User: An asparagine sits near a run of glutamates on a helical face of my target, a DUF6706 family protein from Pedobacter. What does that site want from an antibody Fv?

Target: MTIGNYIKSKLNKFQFSIEDAELEAELINQDLSAATEYTKDHLIPIKKVLISIIPELLLAPDISEGDFSIKYKVDGIKAYYSLLCNDTGLPDIYNPSQDAIVDRSDIW

Starting Fv: VH: EVQLLESGGRLVQPGGSLTLSCAASGFTFGDRSMSWLRQAPGKGLEWVSGILLDGSRTYYAASVKGRFTISRDNSKNTLYLQMNSLTADDTAVYYCAKGGEYLPGIAYLAYWGQGTLVTVSS VL: DIQMTQSPSTLSASVGDRVNITCRASQSIYRHLAWYQQKPGKAPKFLMYKGSYLDTGVPSRFSGSGSGTEFTLTISSLQPDDFATYYCQHVLKPPYTFGQGTKVEIK

The predicted pose of the binder on its target:
């Protein structure tokens, strides 16, 4: 299974999808390609890709359905997002009590 | 400390060829994608080329595609740009650059070298 | 290829002014935009990614907004260190083209 299909499969479990153009952009920014065969060595970079994607998906205006359906869909993927942040040490933007070390440009 | 040091810029006649080098240190070079960018004197920035960490994919701006070749030697921690069929429009300061730890790709360029000047003039 | 257009090309401002720089893409780039600052004779400095997320150590007076085709870089209270040229760059797919730049000059 390719890295691209792996990521799409993870999002589809929560009834979310991503445009191919955005997925390629996120993968290139993490030094990955969607066409590469998935191996366990890709797991940490892929988690970082998902951490970057999920907040953007939750901003989409086409999140529509009944109130309970929308609430459970959002709660489910936010719970997954929290686990990804714990596994990578990156900050959870929906729980600001966590901090993470970000690579720092020596600009300032 | 990340250091990127470009070299090889000089005066070249139109139609000529030139290879630029970028010596990298302070990080694991083989784990990072790299980019070349340029800036003509008094002009804006132009993204020129990018190469993935293992060299498996290369990317080029339309203005240089077919004339320039990006390559890397991970055993020497060195990035290269082979430039052929040079014209006056290729006169610029050339930078090598890389992304940061959390954004390591070829676009979000957190670290830049000091640049090397290429002048194409008769 | 995706074309990036900045406005204005040059902006004169005083210390303490609020400054807005606009960047327009020829097609939707979603939020895949970076901003850079460059001073004469120096390499560019990375400011922010995804149109609004500041790089570590960038002062909080810098902010970004927008998605799709229209983006804005704002400096809420211009400081002497902020007189520079600012570039936007789309980062959706290669080639990663830049805007032509906006020079912020002292009035």
């Amino acid at each position: 299974m390719t890295i691209g299909n792996y990521i799409k499969s993870k999002l589809n479990k929560f009834q979310f999808s991503i445009e191919d153009a955005e997925l390629e952009a996120e993968l290139i920014n993490q030094d990955l390609s969607a066409a590469t065969e998935y191996t366990k060595d890709h797991l940490i970079p892929i988690k970082k890709v998902l951490i970057s994607i999920i907040p953007e998906l939750l901003l989409a205006p086409d999140i529509s359905e009944g109130d309970f359906s929308i609430k459970y869909k959002v709660d489910g993927i936010k719970a997954y997002y929290s686990l990804l942040c714990n596994d990578t040490g990156l900050p959870d933007i929906y729980n600001p009590s966590q901090d993470a070390i970000v690579d720092r440009s020596d600009i300032w | 400390e990340v250091q990127l040091l470009e070299s090889g810029g000089r005066l070249v006649q139109p139609g000529g060829s030139l290879t630029l080098s970028c010596a990298a240190s302070g990080f694991t070079f083989g784990d990072r994608s790299m980019s070349w960018l340029r800036q003509a004197p008094g002009k804006g920035l132009e993204w020129v080329s990018g190469i993935l960490l293992d060299g498996s994919r290369t990317y080029y701006a339309a203005s240089v595609k077919g004339r320039f070749t990006i390559s890397r030697d991970n055993s020497k921690n060195t990035l290269y740009l082979q430039m052929n069929s040079l014209t006056a429009d290729d006169t610029a300061v050339y930078y090598c650059a890389k992304g940061g730890e959390y954004l390591p790709g070829i676009a979000y360029l957190a670290y830049w070298g000091q640049g090397t000047l290429v002048t194409v003039s008769s | 290829d995706i074309q990036m257009t900045q406005s204005p090309s040059t902006l004169s401002a005083s210390v303490g002014d609020r400054v807005n720089i606009t960047c327009r893409a020829s097609q939707s780039i979603y939020r895949h935009l970076a901003w850079y600052q460059q001073k004469p004779g120096k390499a560019p400095k990375f400011l922010m990614y995804k149109g609004s997320y500041l790089d570590t150590g960038v002062p909080s007076r810098f902010s970004g907004s927008g998605s799709g085709t229209e983006f804005t870089l704002t400096i809420s209270s211009l400081q002497p260190d902020d007189f520079a040229t600012y570039y936007c760059q789309h980062v959706l797919k290669p080639p990663y083209t830049f805007g032509q730049g906006t020079k912020v000059e002292i009035k």

Expert: That is Asn29, near Glu22 and Glu26. The structures and binding changes here are computational predictions, not observations. H: and L: mark the Fv's heavy and light chains, target residues have no prefix, and numbering is sequential along each chain. Each mutant is compared with the parent, the best design so far.

User: H:Arg57 in CDR-H2 hydrogen-bonds to Ser33. Does the Fv bind better with H:R57K?

Expert: No, about the same is predicted. Lysine only grazes Ser33, so that bond seems dispensable. The parent stays.

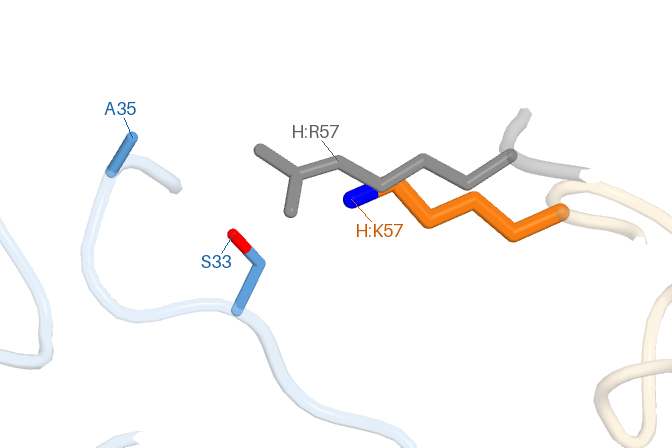
H:R57K near Ser33 and Ala35, with the old side chain gray, the new one orange and target residues blue. The close-ups each come from a single predicted structure, whose polar contacts are dashed; some don't hold up in repeat predictions, and the text doesn't count them.

User: H:Ser33 in CDR-H1 hydrogen-bonds to Asp31. How would you classify the effect of H:S33I?

Expert: Predicted binding is unchanged, so the parent stays. The pose shifts, isoleucine rests on Asn29, and H:Ser56 bonds to Asp31 instead. That may offset contacts lost with Asn29, Gln30 and Leu90 by CDR-H3.

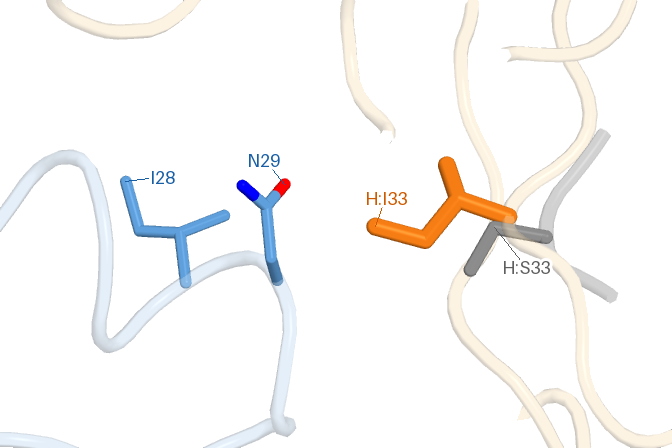
H:S33I near Ile28 and Asn29, with the old binder laid onto the new pose.

User: H:Leu53 lies against Asp31. In CDR-H3, H:Tyr102 packs on Lys48 and Leu90 and makes a backbone hydrogen bond to Gln30. Is H:L53I+H:Y102R likely to hurt?

Expert: No, it is predicted to help, and becomes the parent. In a shifted pose, isoleucine still meets Asp31, while arginine keeps the Gln30 bond without the tyrosine's packing. A positive charge may suit this acidic target, but neither change can take the credit alone.

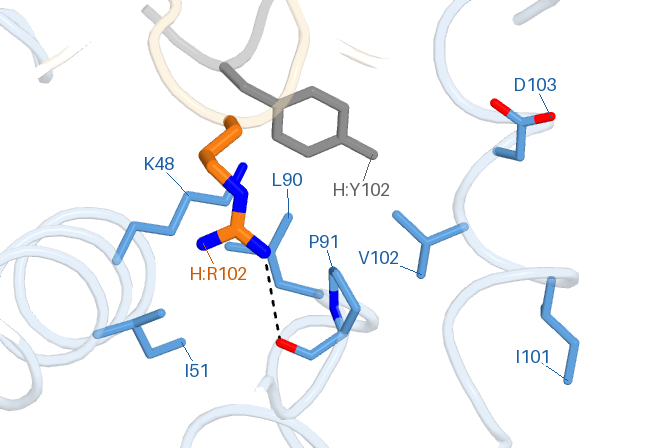
H:Y102R near Lys48, Ile51, Leu90 and Pro91.

User: H:Arg102 has that Gln30 bond, and L:Tyr96 in CDR-L3 grazes Ile28. Is binding worse or better with H:R102Y+L:Y96L?

Expert: Worse, by prediction. Tyrosine contacts Leu90 and Trp108 but loses the Gln30 bond, and leucine finds no steady partner. The parent's salt bridge from H:Glu101 to Lys48 also goes. Those polar losses may matter, though either change could be responsible. Neither is kept.

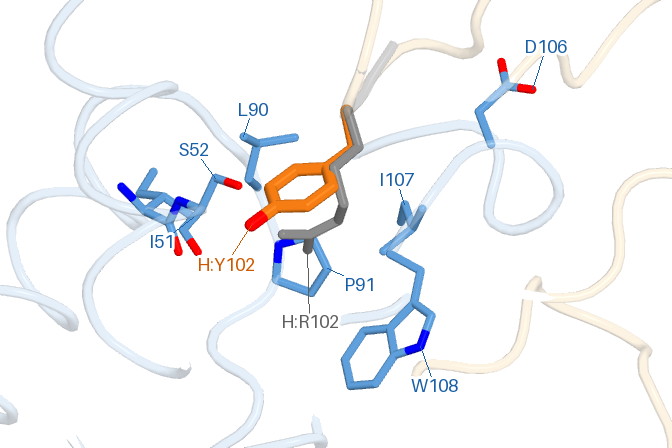
H:R102Y near Leu90, Pro91 and Trp108.

User: I'm thinking about H:S33R, replacing the serine that bonds to Asp31. Worth it?

Expert: Probably not; binding is predicted to fall sharply, so serine stays. No reliable pose emerges, leaving no contacts to interpret. Since isoleucine is tolerated, arginine may be too long, despite the opposite charge nearby.

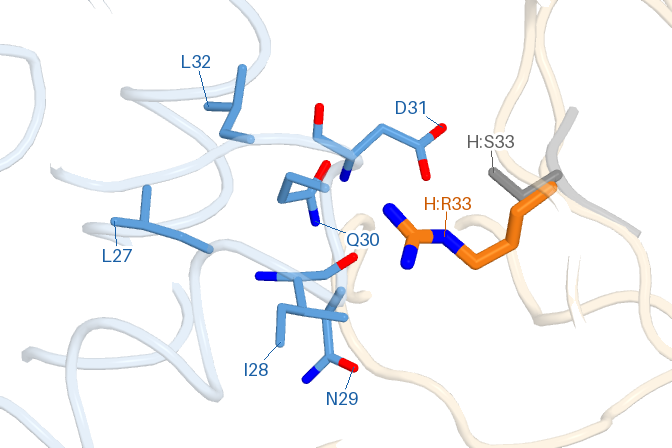
H:S33R near Ile28, Asn29, Gln30 and Asp31, with the mutant laid onto the parent's pose.

User: H:Gly105 in CDR-H3 hydrogen-bonds to Asn29, backbone to backbone. Would swapping the parent for H:G105T improve things?

Expert: No, it is a predicted setback. Threonine only brushes Asn29 and the pose moves. New contacts form, but H:Ser33, H:Glu101 and H:Arg102 lose their bonds to Asp31, Lys48 and Gln30. Having no side chain probably lets glycine bring the backbones together.

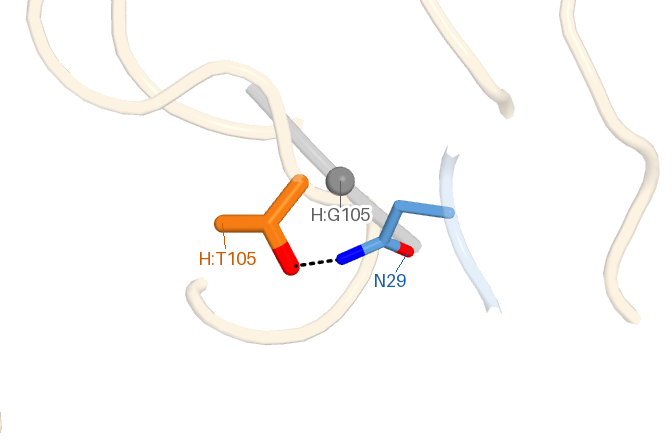
H:G105T beside Asn29, with the old binder laid onto the new pose.

User: L:Leu92 in CDR-L3 lightly touches Ala21 and Ala25. Does L:L92M bind better?

Expert: No, it is predicted to bind worse, and leucine stays. Methionine packs more fully on both alanines, so the contacts don't explain the decline.

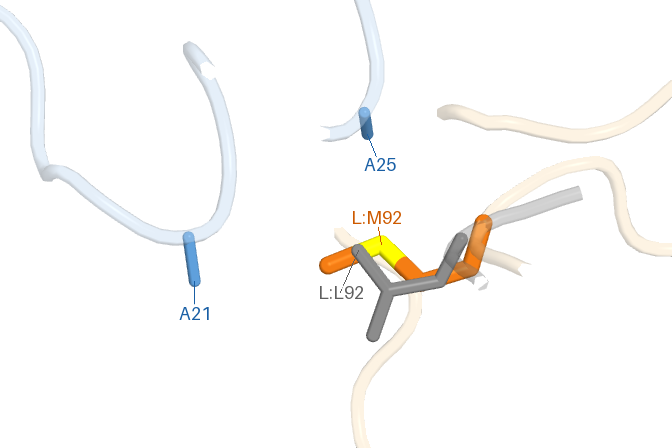
L:L92M beside Ala21 and Ala25.

User: L:His32 in CDR-L1 hydrogen-bonds to Glu22 and lies on Ala25 and Glu26. How would you classify L:H32F?

Expert: Predicted binding is increased, making this the parent. Phenylalanine gives up the bond but covers all three residues. H:Tyr59 and L:Pro94 gain contact with Ile28, while the Lys48 salt bridge is lost. A flat, nonpolar ring probably suits the alanine and the hydrocarbon stems of the glutamates.

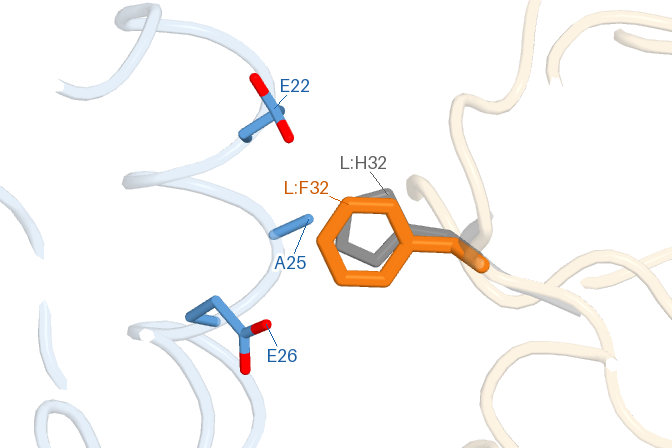
L:H32F against Glu22, Ala25 and Glu26.

User: H:Phe27 in CDR-H1 has no steady target contact. L:Arg31 in CDR-L1 forms a salt bridge with Glu56 and packs on it and Leu59. Is H:F27A+L:R31L likely to hurt?

Expert: Yes, it is predicted to, so the parent stands. Alanine makes no contact, and leucine only rests on Glu56. The pose shifts and L:Lys50 pairs with Glu56, but L:Tyr53 loses its bond there. Removing arginine's charge is a plausible cause, though alanine could also loosen its own loop.

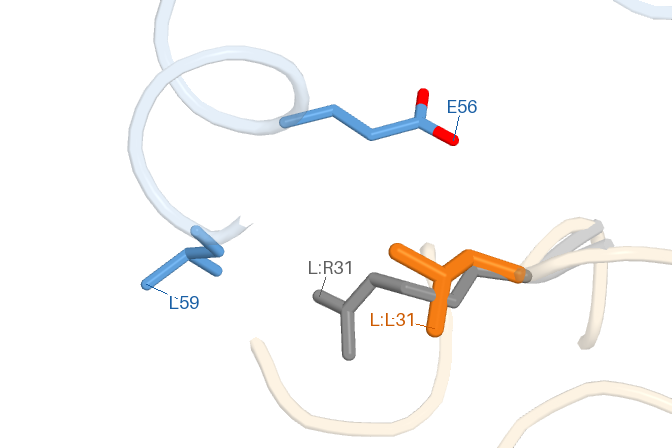
L:R31L near Glu56 and Leu59.

User: L:Tyr30 in CDR-L1 hydrogen-bonds to Glu19 and lies across it, Ala21 and Glu22. Worse or better with L:Y30V?

Expert: Worse in the prediction, so tyrosine stays. The pose shifts and valine reaches only Glu22. It likely lacks both the length to span this patch and a hydroxyl for Glu19.

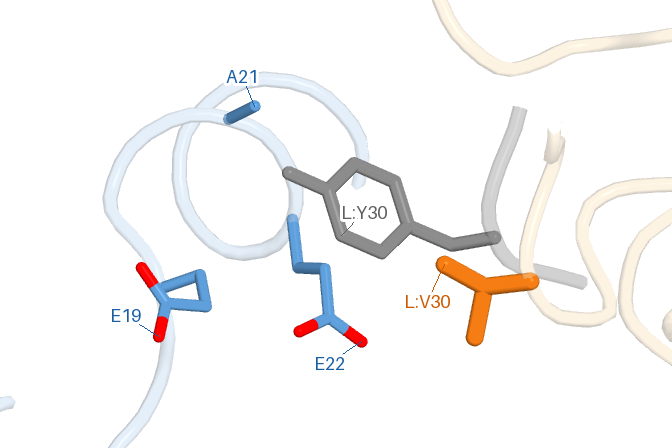
L:Y30V near Glu19, Ala21 and Glu22.

User: L:Phe32 covers Glu22, Ala25 and Glu26. Is L:F32L worth it?

Expert: Probably not; binding is predicted to fall. Leucine loses Glu22 and only skims the other two, suggesting that a ring's shape matters as well as hydrophobicity. Phenylalanine stays.

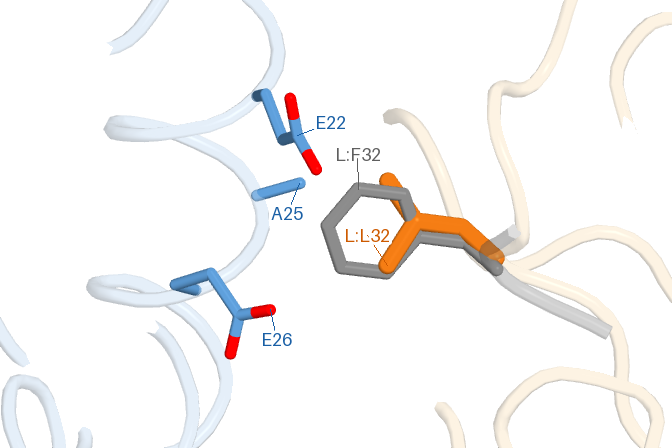
L:F32L near Glu22, Ala25 and Glu26.

User: H:Phe27 makes no lasting contact with the target. Would H:F27Y improve on the parent?

Expert: No, it is predicted to be a lateral move and isn't kept. Tyrosine makes no lasting contact either, so its hydroxyl apparently has nothing to add.

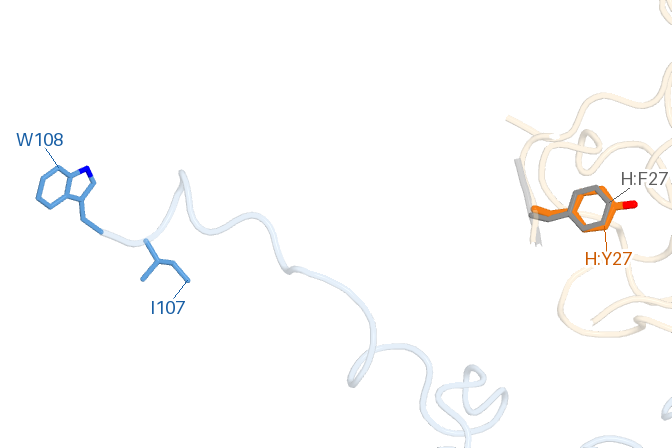
H:F27Y with the target's Ile107 and Trp108.

User: H:Thr28 in CDR-H1 just grazes Trp108. Does H:T28W bind better?

Expert: No, about the same is expected, and the parent stays. The new tryptophan finds no steady partner. The Lys48 salt bridge returns while some packing on Ile28 and Asp31 goes, perhaps an even trade.

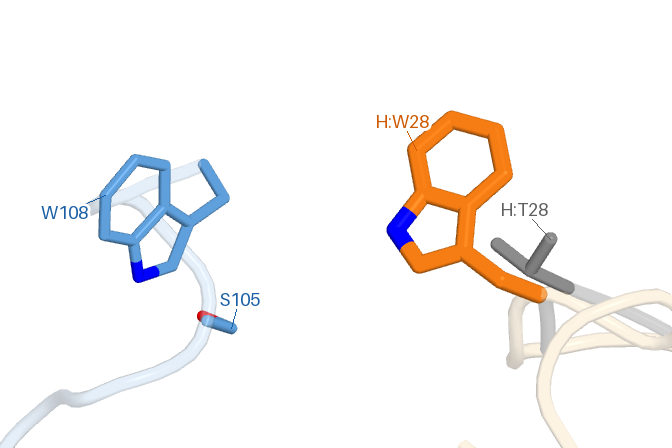
H:T28W with the target's Ser105 and Trp108.

User: H:Leu52 in CDR-H2 rests on Asp31. How would you classify H:L52T?

Expert: Unchanged, by prediction, so leucine stays. Threonine rests on Asp31 too, suggesting this contact doesn't need a large nonpolar group.

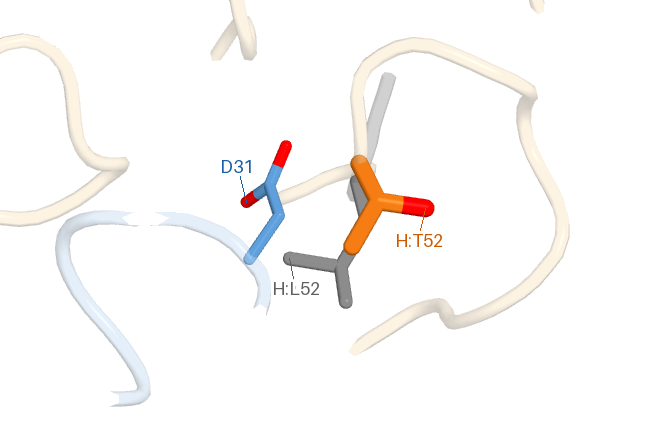
H:L52T beside Asp31.

User: H:Leu103 in CDR-H3 has no steady target contact. Is H:L103F likely to hurt?

Expert: No, predicted binding improves, and this becomes the parent. Phenylalanine reaches Ser52, H:Glu101 gains a salt bridge and a backbone hydrogen bond to Lys48, and H:Arg102 packs on Leu90. Some packing by H:Leu52 and H:Tyr59 is lost. The ring may help seat the whole loop.

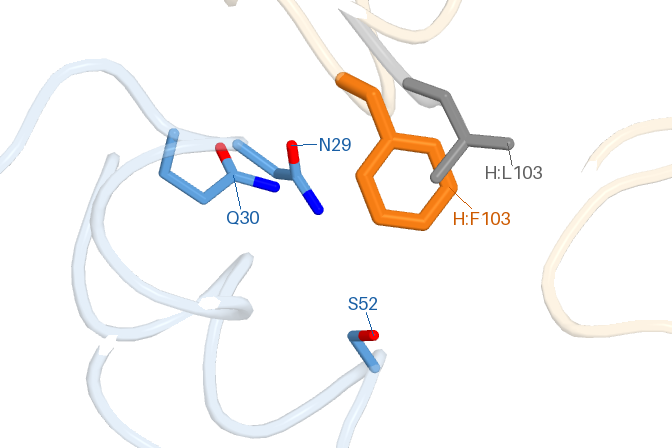
H:L103F near Asn29, Gln30 and Ser52.

User: H:Leu52 now only brushes Asp31, and H:Pro104 in CDR-H3 lies on Gln30. Worse or better with H:L52F+H:P104R?

Expert: Neither; predicted binding holds level and the parent stays. Phenylalanine contacts Ile28 and Asp31. Arginine makes backbone hydrogen bonds with Asn29 and Gln30 and packs on Gln30 and Pro45. However, H:Phe103 leaves Ser52, which may cancel these and other gains.

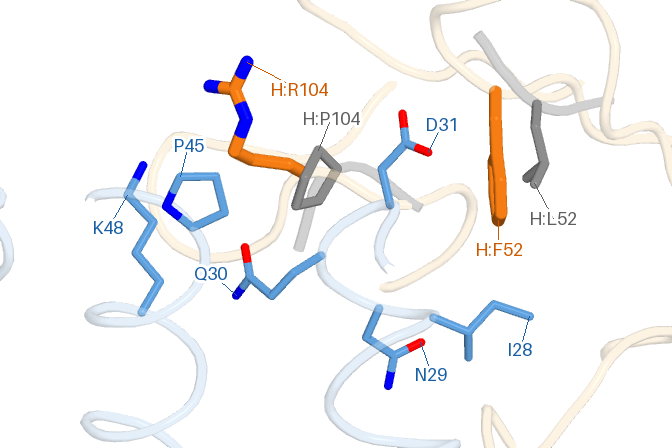
H:L52F+H:P104R near Ile28, Asn29, Gln30, Asp31 and Pro45.

User: L:Tyr53 in CDR-L2 packs on Pro55 and Ile93 and hydrogen-bonds to Glu56. Is L:Y53E worth it?

Expert: Probably not; weaker binding is predicted, so tyrosine stays. Glutamate holds no steady contact, and CDR-H3 loses links to Lys48, Leu90 and Pro91. An acid probably suits neither the nonpolar patch nor the like charge of Glu56.

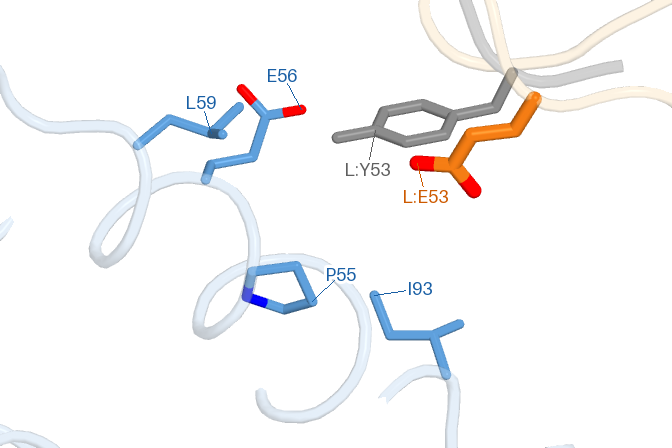
L:Y53E near Pro55, Glu56, Leu59 and Ile93.

User: H:Pro104 lies on Gln30, and L:Phe32 on Glu22, Ala25 and Glu26. Would H:P104S+L:F32W improve on the parent?

Expert: No, it is a large predicted setback. Serine trades Gln30 packing for a backbone bond with Asn29, and tryptophan loses Glu22. H:Phe103 moves from Ser52 to Asn29, and the Pro91 bond and Glu19 packing go. Tryptophan may be too bulky, or serine may loosen the loop; the two effects can't be separated.

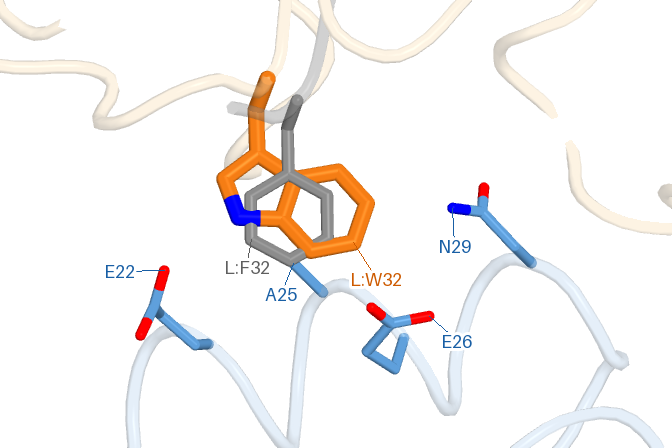
L:F32W near Glu22, Ala25, Glu26 and Asn29.

User: Which design comes out best?

Expert: The one carrying H:L53I+H:Y102R+H:L103F+L:H32F. It is predicted to bind far better than the start, with moderate confidence in the interface.

Final Fv: VH: EVQLLESGGRLVQPGGSLTLSCAASGFTFGDRSMSWLRQAPGKGLEWVSGILIDGSRTYYAASVKGRFTISRDNSKNTLYLQMNSLTADDTAVYYCAKGGERFPGIAYLAYWGQGTLVTVSS VL: DIQMTQSPSTLSASVGDRVNITCRASQSIYRFLAWYQQKPGKAPKFLMYKGSYLDTGVPSRFSGSGSGTEFTLTISSLQPDDFATYYCQHVLKPPYTFGQGTKVEIK

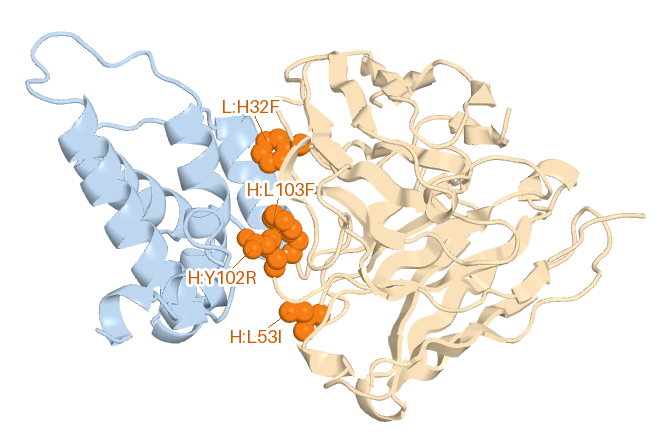
The final complex, with the target pale blue, the Fv pale orange and side chains that differ from the start as orange spheres.

User: So what does this target want?

Expert: The predictions favor rings on its helices, with polar partners for its acids. In the light chain, that means L:Phe32 over Glu22, Ala25 and Glu26, L:Tyr30 reaching Glu19, and L:Tyr53 spanning Pro55, Glu56 and Ile93. L:Arg31 and L:Lys50 supply positive charges for Glu56 and Glu26, though neither is tested alone.

In the heavy chain, they favor H:Gly105 against the Asn29 backbone and H:Phe103 on Ser52, with H:Glu101 paired to Lys48. H:Arg102 contacts Gln30, Leu90 and Pro91, but its predicted benefit is shared with H:Ile53. Positions H:28, H:52 and H:57 look tolerant.

They argue against arginine at H:33, threonine at H:105, methionine at L:92, an acid at L:53, smaller aliphatic side chains at L:30 or L:32, and H:P104S+L:F32W together. Extra contacts alone don't ensure better predicted binding.